Side-chain replacements in an antibody against an Abiotrophia DUF2922 protein

The target is a DUF2922 domain-containing protein from Abiotrophia, possibly just one domain of it.

Target sequence: MTNLYYFEELPEEAQKMAVAFFQDQMRDDPVGYDLSQAEAEIMAGHYLLDVCGHPVLHISDHKKRTAPVALGRKS

The binder is an antibody Fv, with each chain numbered sequentially.

Starting design: VH: DVQLQESGPGLVKPSQSLSLTCTVTGYFFKSNIEWNWIRQFPGNELEWMGYIDYDGDTNYNPSLKSRISITRDTSKNQFFLQLNPVTTEDTATYYCARLNIYFEIFSYWGQGTLVTVSA VL: DIKMTQSPSLMSASPGEKVTMTCSASSSIHAVYWYQQKPRSSPKPWIYLTPLRASGVPARFSGSGSGTSYSLTISSMEAEDAATYYCQQYTNGVITFGAGTKLEIK

Structure prediction before any mutation:
């Protein structure tokens, strides 16, 4: 099942999971090692996410914000 | 800490091939990372050249696609630039850089290596 | 593809002045990224996803904008802010940079 959501459409618990996901992914990066909750929410707004709050599709690769496209291998 | 280091010849003759190596230390290759070459011309203009990702897939600047090849050797934590043929207009400082797909910014840069293309 | 035009090419500011520089895209983009570069150094990530400061960047720096028009603002110029600033976009796998704004201290 691959229903995709904007961050603001997610229930509160999934929003918290999305925030935690970005904070965790960025902990070893010099750009975002101290990513705050507010910053992680802004970051999450650049993705379509699954119901659990995991990012699936980056909006900059999304030609229209309404069409899901799989994050596959480029080739 | 991640470090990137460019190496290769500093002088190349026109019509020959430019070959550079980027050696990565501090972290292993990850699926969310794109490994890039960027150059800076003597007038300070930056040009993104292309990347190779974790799966070995490449994407190139359309202006360079007929001349560029980016490859890697994951066992040595290295990736490579080949630009062939070169002209004097390819004289630039060449950087390797790491981009995280969640940030879309080059979070690590090498020191840069000057390549002069001259007869 | 998408051309990024930075303005002005060169500017000066005294300590304490507010500084604003712009980056315009030839077609609509979702976000802009900024780098600071000082002489004999590689560019440093500065602002990402339009308003987010990279870790360690002073709070006097802010990014804003949408669509085709983006800005980098320094609320109060400091001597160490003298540098060249580049904007960048990343759309459909292609990355392009602006030509840079050189900021000097008066």
């Amino acid at each position: 099942m691959t229903n995709l959501y904007y961050f603001e459409e997610l229930p509160e618990e999934a929003q918290k999971m999305a925030v935690a996901f970005f904070q965790d992914q960025m902990r070893d990066d010099p750009v975002g090692y101290d990513l705050s909750q507010a910053e992680a929410e802004i970051m999450a707004g650049h993705y379509l996410l699954d119901v659990c709050g995991h990012p699936v599709l980056h909006i900059s690769d999304h030609k229209k914000r309404t069409a899901p496209v799989a994050l596959g291998r480029k080739s | 800490d991640v470090q990137l280091q460019e190496s290769g010849p500093g002088l190349v003759k026109p019509s020959q091939s430019l070959s550079l190596t980027c050696t990565v230390t501090g972290y292993f290759f990850k699926s969310n990372i794109e490994w890039n070459w960027i150059r800076q011309f003597p007038g300070n203009e930056l040009e993104w050249m292309g990347y190779i990702d974790y799966d070995g897939d490449t994407n190139y600047n359309p202006s360079l696609k007929s001349r560029i090849s980016i490859t890697r050797d994951t066992s040595k934590n290295q990736f490579f630039l080949q630009l062939n043929p070169v002209t004097t207009e390819d004289t630039a400082t060449y950087y390797c850089a790491r981009l995280n797909i969640y940030f879309e910014i080059f979070s690590y840069w090498g020191q840069g290596t000057l390549v002069t293309v001259s007869a | 593809d998408i051309k990024m035009t930075q303005s002005p090419s060169l500017m000066s500011a005294s300590p304490g002045e507010k500084v604003t520089m712009t980056c315009s895209a030839s077609s609509s983009i979702h976000a802009v990224y900024w780098y600071q570069q000082k002489p004999r150094s590689s560019p440093k990530p500065w602002i990402y996803l339009t308003p987010l400061r990279a870790s360690g960047v002073p709070a006097r720096f802010s990014g804003s904008g949408s669509g085709t028009s983006y800005s980098l603002t320094i609320s109060s110029m400091e001597a160490e802010d003298a540098a060249t600033y580049y904007c960048q976009q990343y759309t459909n796998g292609v990355i392009t940079f602006g030509a840079g704004t050189k900021l000097e201290i008066k």

The site on the target includes helical residues such as Phe21, Phe22, Met26 and Met43, strand residues Tyr47 and His58, and loops bearing Asp29 to Val31 and Ile59 to Asp61. All structures and outcomes here are computed, and none has been confirmed by experiment. Each mutant is compared with the parent, the best design up to that point.

Mutant 1. Problem: Would you keep light-chain Y90R or drop it? Solution: Either way; predicted binding hardly shifts, so the parent stands. In CDR-L3, the tyrosine only grazes target Ser60, whereas arginine makes a backbone hydrogen bond with it. Hydrogen bonds to target His58 and Asp34 disappear elsewhere, perhaps offsetting the gain.

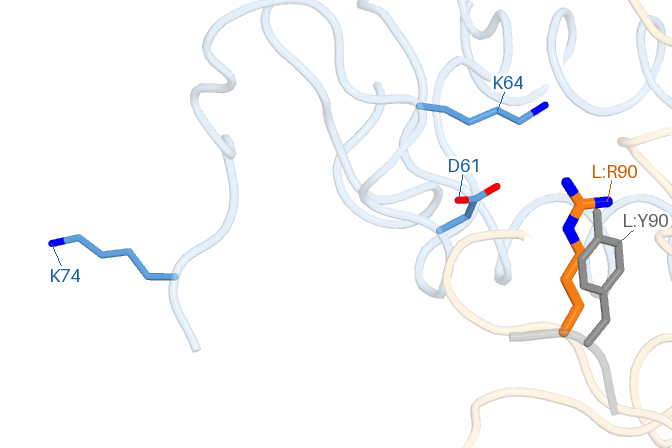
Light-chain Y90R near target Asp61, Lys64 and Lys74, with the old side chain gray, the new one orange and target residues blue. Dashes in these pictures mark polar contacts in a single prediction; only those that persist from model to model count as bonds in the text.

Mutant 2. Problem: In what direction, if any, would heavy-chain E104Y move binding? Solution: Upward, by prediction, and this becomes the parent. The CDR-H3 glutamate hydrogen-bonds to target His58 and rests against it; tyrosine keeps only the packing. Light-chain Tyr90 also gains a hydrogen bond to target Asp61. Removing a negative charge near that aspartate plausibly outweighs the lost bond.

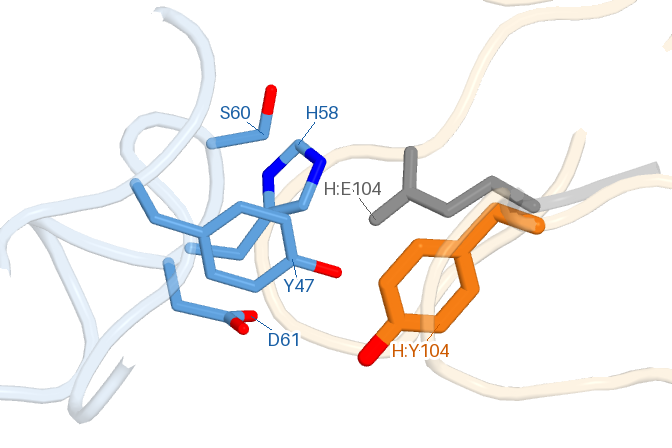
Heavy-chain E104Y with target Tyr47, His58, Ser60 and Asp61.

Mutant 3. Problem: With light-chain Y90R on this new parent, is binding tightened or loosened? Solution: Loosened, by the look of the model. The tyrosine now lies against target Ser60 and Asp61 and hydrogen-bonds to the latter. Arginine trades all this for a salt bridge to Asp61. Unlike in mutant 1, the ring has a real role to lose, which may explain the different result.

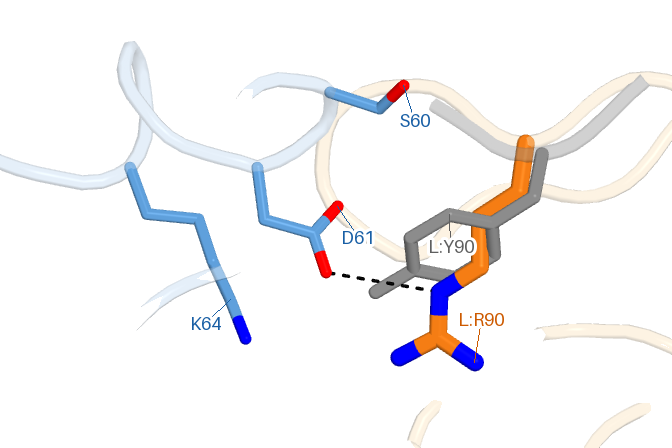
Light-chain Y90R with target Ser60, Asp61 and Lys64.

Mutant 4. Problem: Would the binder bind better or worse after heavy-chain Y108D/light-chain H30I? Solution: Neither; predicted binding is similar. The CDR-H3 aspartate gives up the tyrosine's contact with target Pro30, but heavy-chain Val2 and Tyr27 reach that proline and may compensate. In CDR-L1, isoleucine retains the histidine's contact with target Ile59 and adds Ser60.

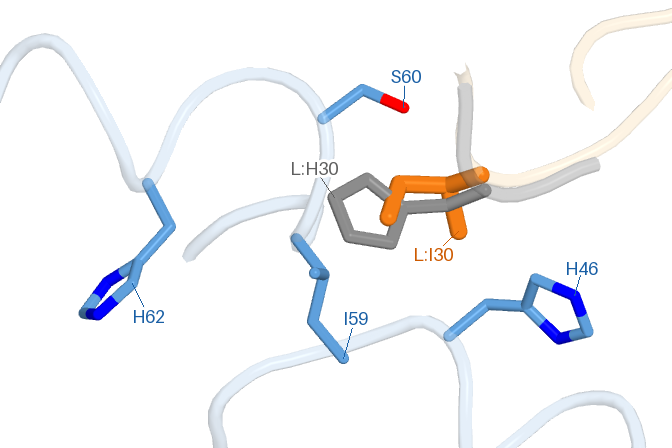
Light-chain H30I with target His46, Ile59, Ser60 and His62.

Mutant 5. Problem: Is light-chain Y48A/N92S bad news for binding? Solution: Yes, predicted binding suffers badly. The framework tyrosine covers target Val31 and Met43, while alanine makes no lasting contact. In CDR-L3, serine preserves the asparagine's backbone pairing with target Ser60 but loses its packing against Asp61 and Lys63 and its hydrogen bond to the Lys63 backbone. Uncovering hydrophobic surface is a likely cost, though either replacement could be responsible.

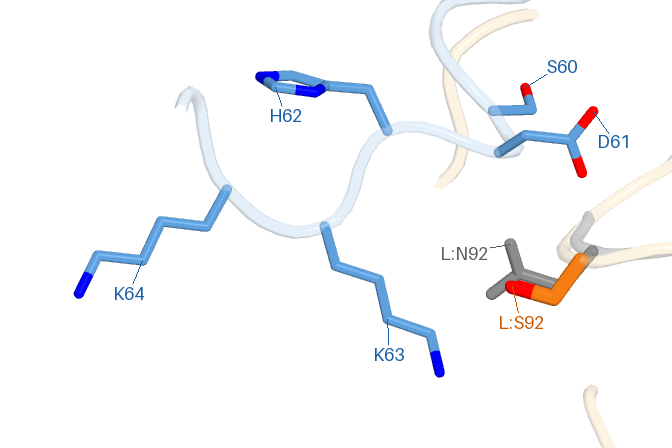
Light-chain N92S with target Ser60, Asp61, His62, Lys63 and Lys64.

Mutant 6. Problem: If you tried heavy-chain N100G/light-chain L49S, what outcome would you anticipate? Solution: Essentially no change in predicted binding. The CDR-H3 asparagine only brushes the target, so glycine sacrifices little contact. In CDR-L2, serine loses most of the leucine's packing against target Met43 and His46, but light-chain Leu52 picks up Met43. The salt bridge from heavy-chain Arg98 to target Asp29 also goes, and the contacts don't fully explain the tolerance.

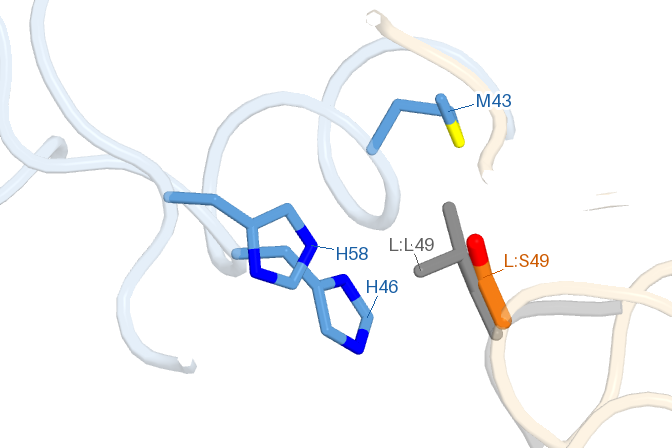
Light-chain L49S with target Met43, His46 and His58.

Mutant 7. Problem: Would you keep light-chain G93Q or drop it? Solution: It makes little difference to predicted binding, and the parent stays. The CDR-L3 glycine scarcely meets target Asp61, while glutamine forms a backbone hydrogen bond with it. Neighboring light-chain Asn92 loses its bond to the target Lys63 backbone, so this looks like an even exchange.

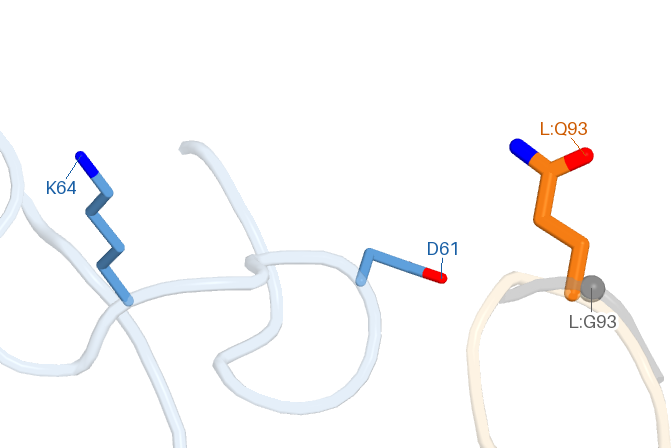
Light-chain G93Q with target Asp61 and Lys64.

Mutant 8. Problem: Which way, if at all, would heavy-chain Y104R/light-chain Y90R move binding? Solution: Upward in the model, and both replacements enter the parent. Heavy-chain Arg104 still lies against target His58, as the tyrosine does, and adds a salt bridge to Asp61. Light-chain Arg90 abandons the tyrosine's hold on target Asp61 and only skims Ser60. A long, positive heavy-chain side chain seems well matched to this histidine and acid, but the pair's gain cannot be assigned to one member.

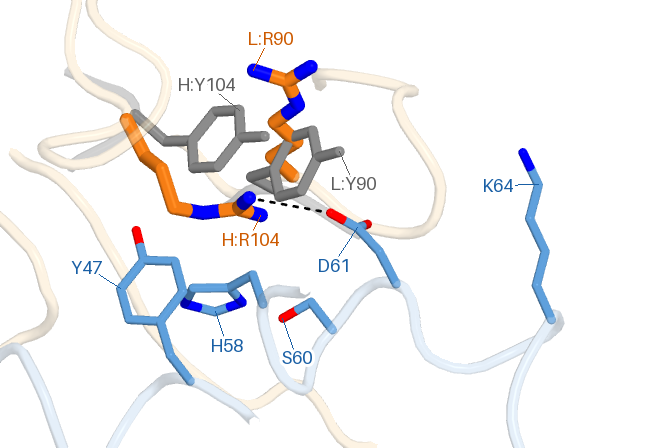
Heavy-chain Y104R/light-chain Y90R with target Tyr47, His58, Ser60, Asp61 and Lys64.

Mutant 9. Problem: Does heavy-chain R104M/light-chain H30R tighten or loosen binding? Solution: It loosens it, going by the prediction. Methionine keeps the packing against target His58 but, being uncharged, cannot keep the salt bridge to Asp61. Light-chain Arg30 touches target Ile59 and Ser60 just as the histidine does. The lost bridge is the likelier cause, even though light-chain Arg90 forms one instead, but the two replacements are not separated.

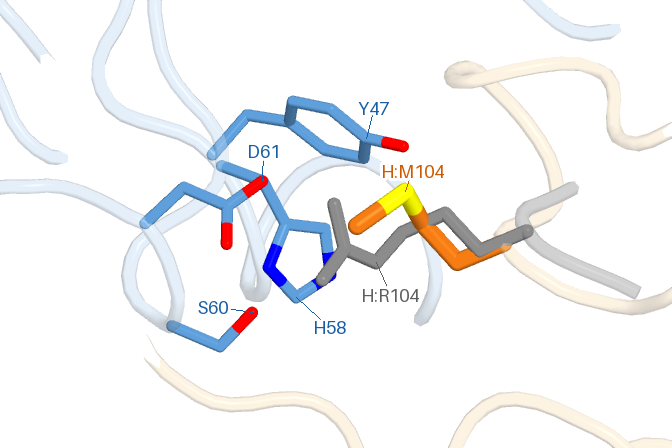
Heavy-chain R104M with target Tyr47, His58, Ser60 and Asp61.

Mutant 10. Problem: Would binding be better or worse after heavy-chain S107D? Solution: Neither; it is expected to be similar. The CDR-H3 serine hydrogen-bonds to target Asp29 and touches Val31. Aspartate loses both contacts and puts a like charge beside Asp29. That may be cushioned by heavy-chain Asn100 bonding to target Asp29, and by heavy-chain Val2 and Tyr27 meeting target Pro30.

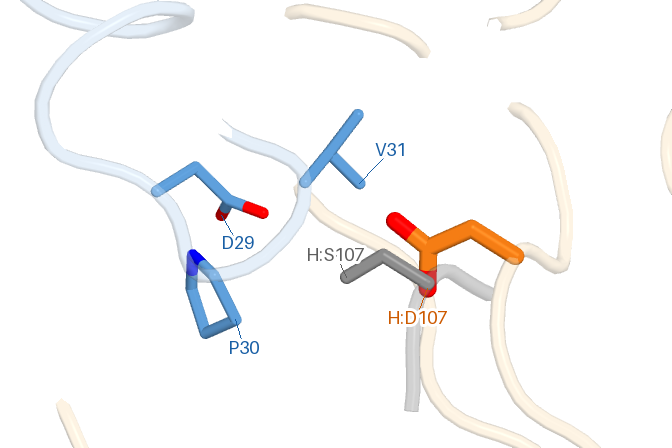
Heavy-chain S107D with target Asp29, Pro30 and Val31.

Mutant 11. Problem: Is heavy-chain L99V bad news for binding? Solution: No, the prediction is neutral. Neither leucine nor the smaller valine makes a lasting target contact from this CDR-H3 position. Heavy-chain Ile101 loses its backbone hydrogen bond to target Tyr47, at no evident cost.

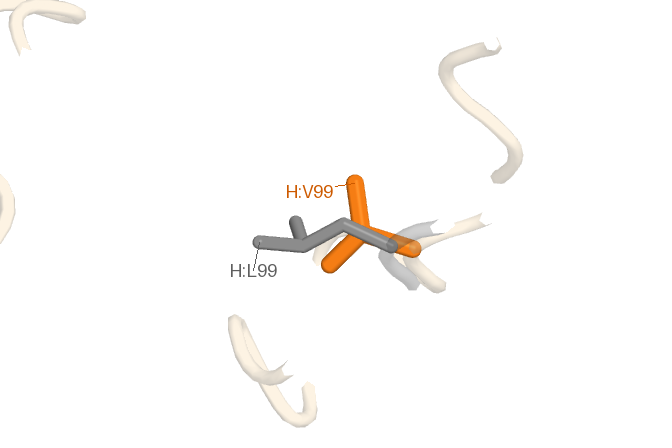
Heavy-chain L99V, with no target residue near enough to be drawn.

Mutant 12. Problem: What would you anticipate from heavy-chain F103E/Y108F? Solution: Essentially unchanged binding, as computed. At CDR-H3 position 103, phenylalanine contacts target Gln25, Met26, Asp29 and Met43. Glutamate keeps Met26, reaches Val31 and hydrogen-bonds to the Gly32 backbone, which may balance the lost ring and the like charge near Asp29. Heavy-chain Phe108 rests on target Pro30 as the tyrosine does.

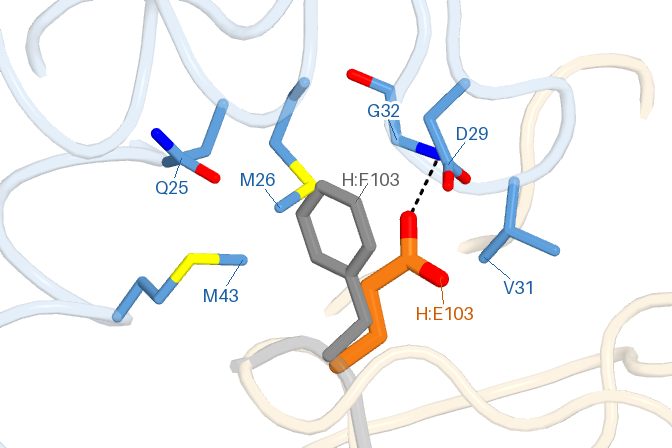
Heavy-chain F103E with target Gln25, Met26, Asp29, Val31, Gly32 and Met43.

Mutant 13. Problem: Would you keep or drop heavy-chain Y108F alone? Solution: Either would do; modelled binding holds steady, and the parent is retained. Both rings lie against target Pro30, so the hydroxyl appears dispensable. This also suggests that heavy-chain F103E is roughly neutral in mutant 12.

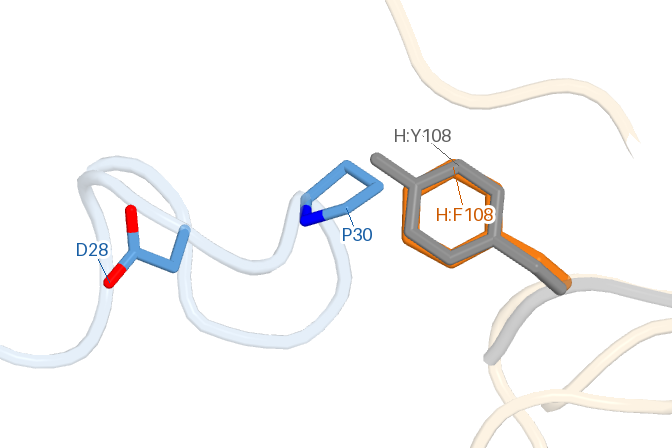
Heavy-chain Y108F with target Asp28 and Pro30.

Mutant 14. Problem: In what direction, if any, would heavy-chain S107F move binding? Solution: Upward, the model predicts, making this the parent. Phenylalanine gives up the serine's hydrogen bond to target Asp29 but spans Met26 as well as Val31. Heavy-chain Asn100 bonds to target Asp29, and heavy-chain Val2 meets target Pro30. Since those two shifts also accompany the neutral aspartate of mutant 10, the gain probably comes from the ring covering hydrophobic side chains.

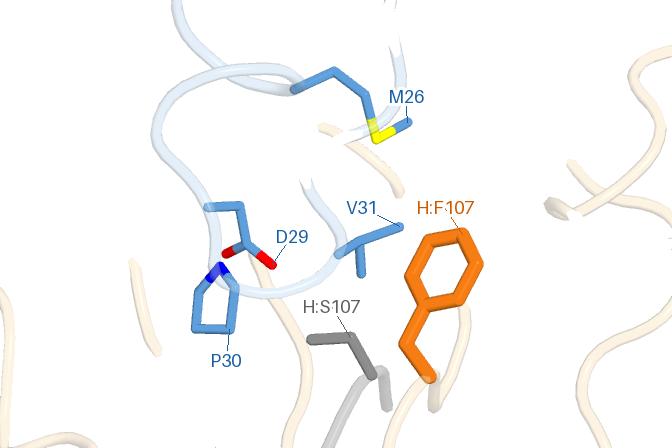
Heavy-chain S107F with target Met26, Asp29, Pro30 and Val31.

Mutant 15. Problem: With heavy-chain Y108H, is binding tightened or loosened? Solution: Seemingly neither, by prediction. In this parent the tyrosine packs against target Pro30 and Val31 and hydrogen-bonds to their backbone, whereas the smaller histidine only grazes the loop. The contacts alone would suggest a loss, yet the tolerance agrees with the aspartate and phenylalanine tried here.

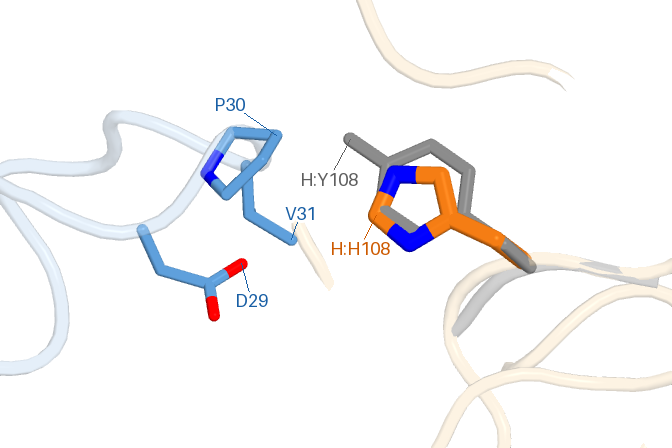
Heavy-chain Y108H with target Asp29, Pro30 and Val31.

Mutant 16. Problem: Would the binder bind better or worse after heavy-chain R104H? Solution: Worse, according to the prediction. Histidine still packs against target His58 but loses the arginine's hydrogen bond to it and the salt bridge to Asp61. Light-chain Arg90 again takes over the bridge without rescuing the mutant. This single replacement suggests that arginine's reach and charge matter specifically at heavy-chain position 104.

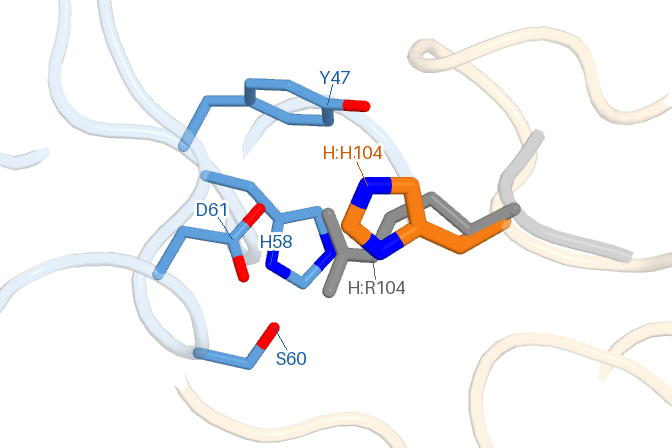
Heavy-chain R104H with target Tyr47, His58, Ser60 and Asp61.

The best design overall is mutant 14, carrying heavy-chain E104R/S107F and light-chain Y90R. It is predicted to bind far better than the starting design, and its interface is modelled with confidence.

Final design: VH: DVQLQESGPGLVKPSQSLSLTCTVTGYFFKSNIEWNWIRQFPGNELEWMGYIDYDGDTNYNPSLKSRISITRDTSKNQFFLQLNPVTTEDTATYYCARLNIYFRIFFYWGQGTLVTVSA VL: DIKMTQSPSLMSASPGEKVTMTCSASSSIHAVYWYQQKPRSSPKPWIYLTPLRASGVPARFSGSGSGTSYSLTISSMEAEDAATYYCQQRTNGVITFGAGTKLEIK

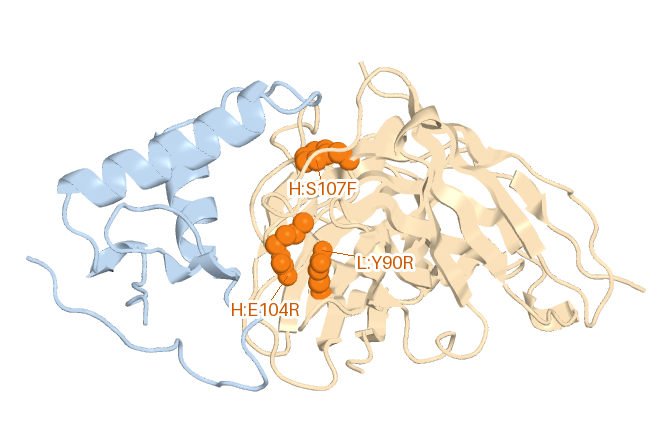
The whole final complex, with the target pale blue, the binder pale orange and side chains that differ from the start as orange spheres.

The predictions favor an interface centered on CDR-H3. Heavy-chain position 104 does best with arginine, engaging target His58 and Asp61, and position 107 with a hydrophobic ring over target Met26 and Val31. Heavy-chain Tyr102 packs against target Phe21, Phe22, Tyr47 and Pro55, and heavy-chain Arg98 pairs with target Asp29, though neither is tested by replacement. Light-chain Tyr48, an aromatic over target Met43, and light-chain Asn92, a polar residue along the target Ser60 loop, are best preserved, since shrinking them together brings the largest predicted loss.

Heavy-chain positions 99, 103 and 108 and light-chain position 93 tolerate the replacements tried. The predictions argue against glutamate, histidine and probably methionine at heavy-chain 104, and against replacing a well-seated tyrosine merely to add a salt bridge. They favor a positive charge that reaches target Asp61 from CDR-H3, together with aromatic cover for the target's methionines and Val31.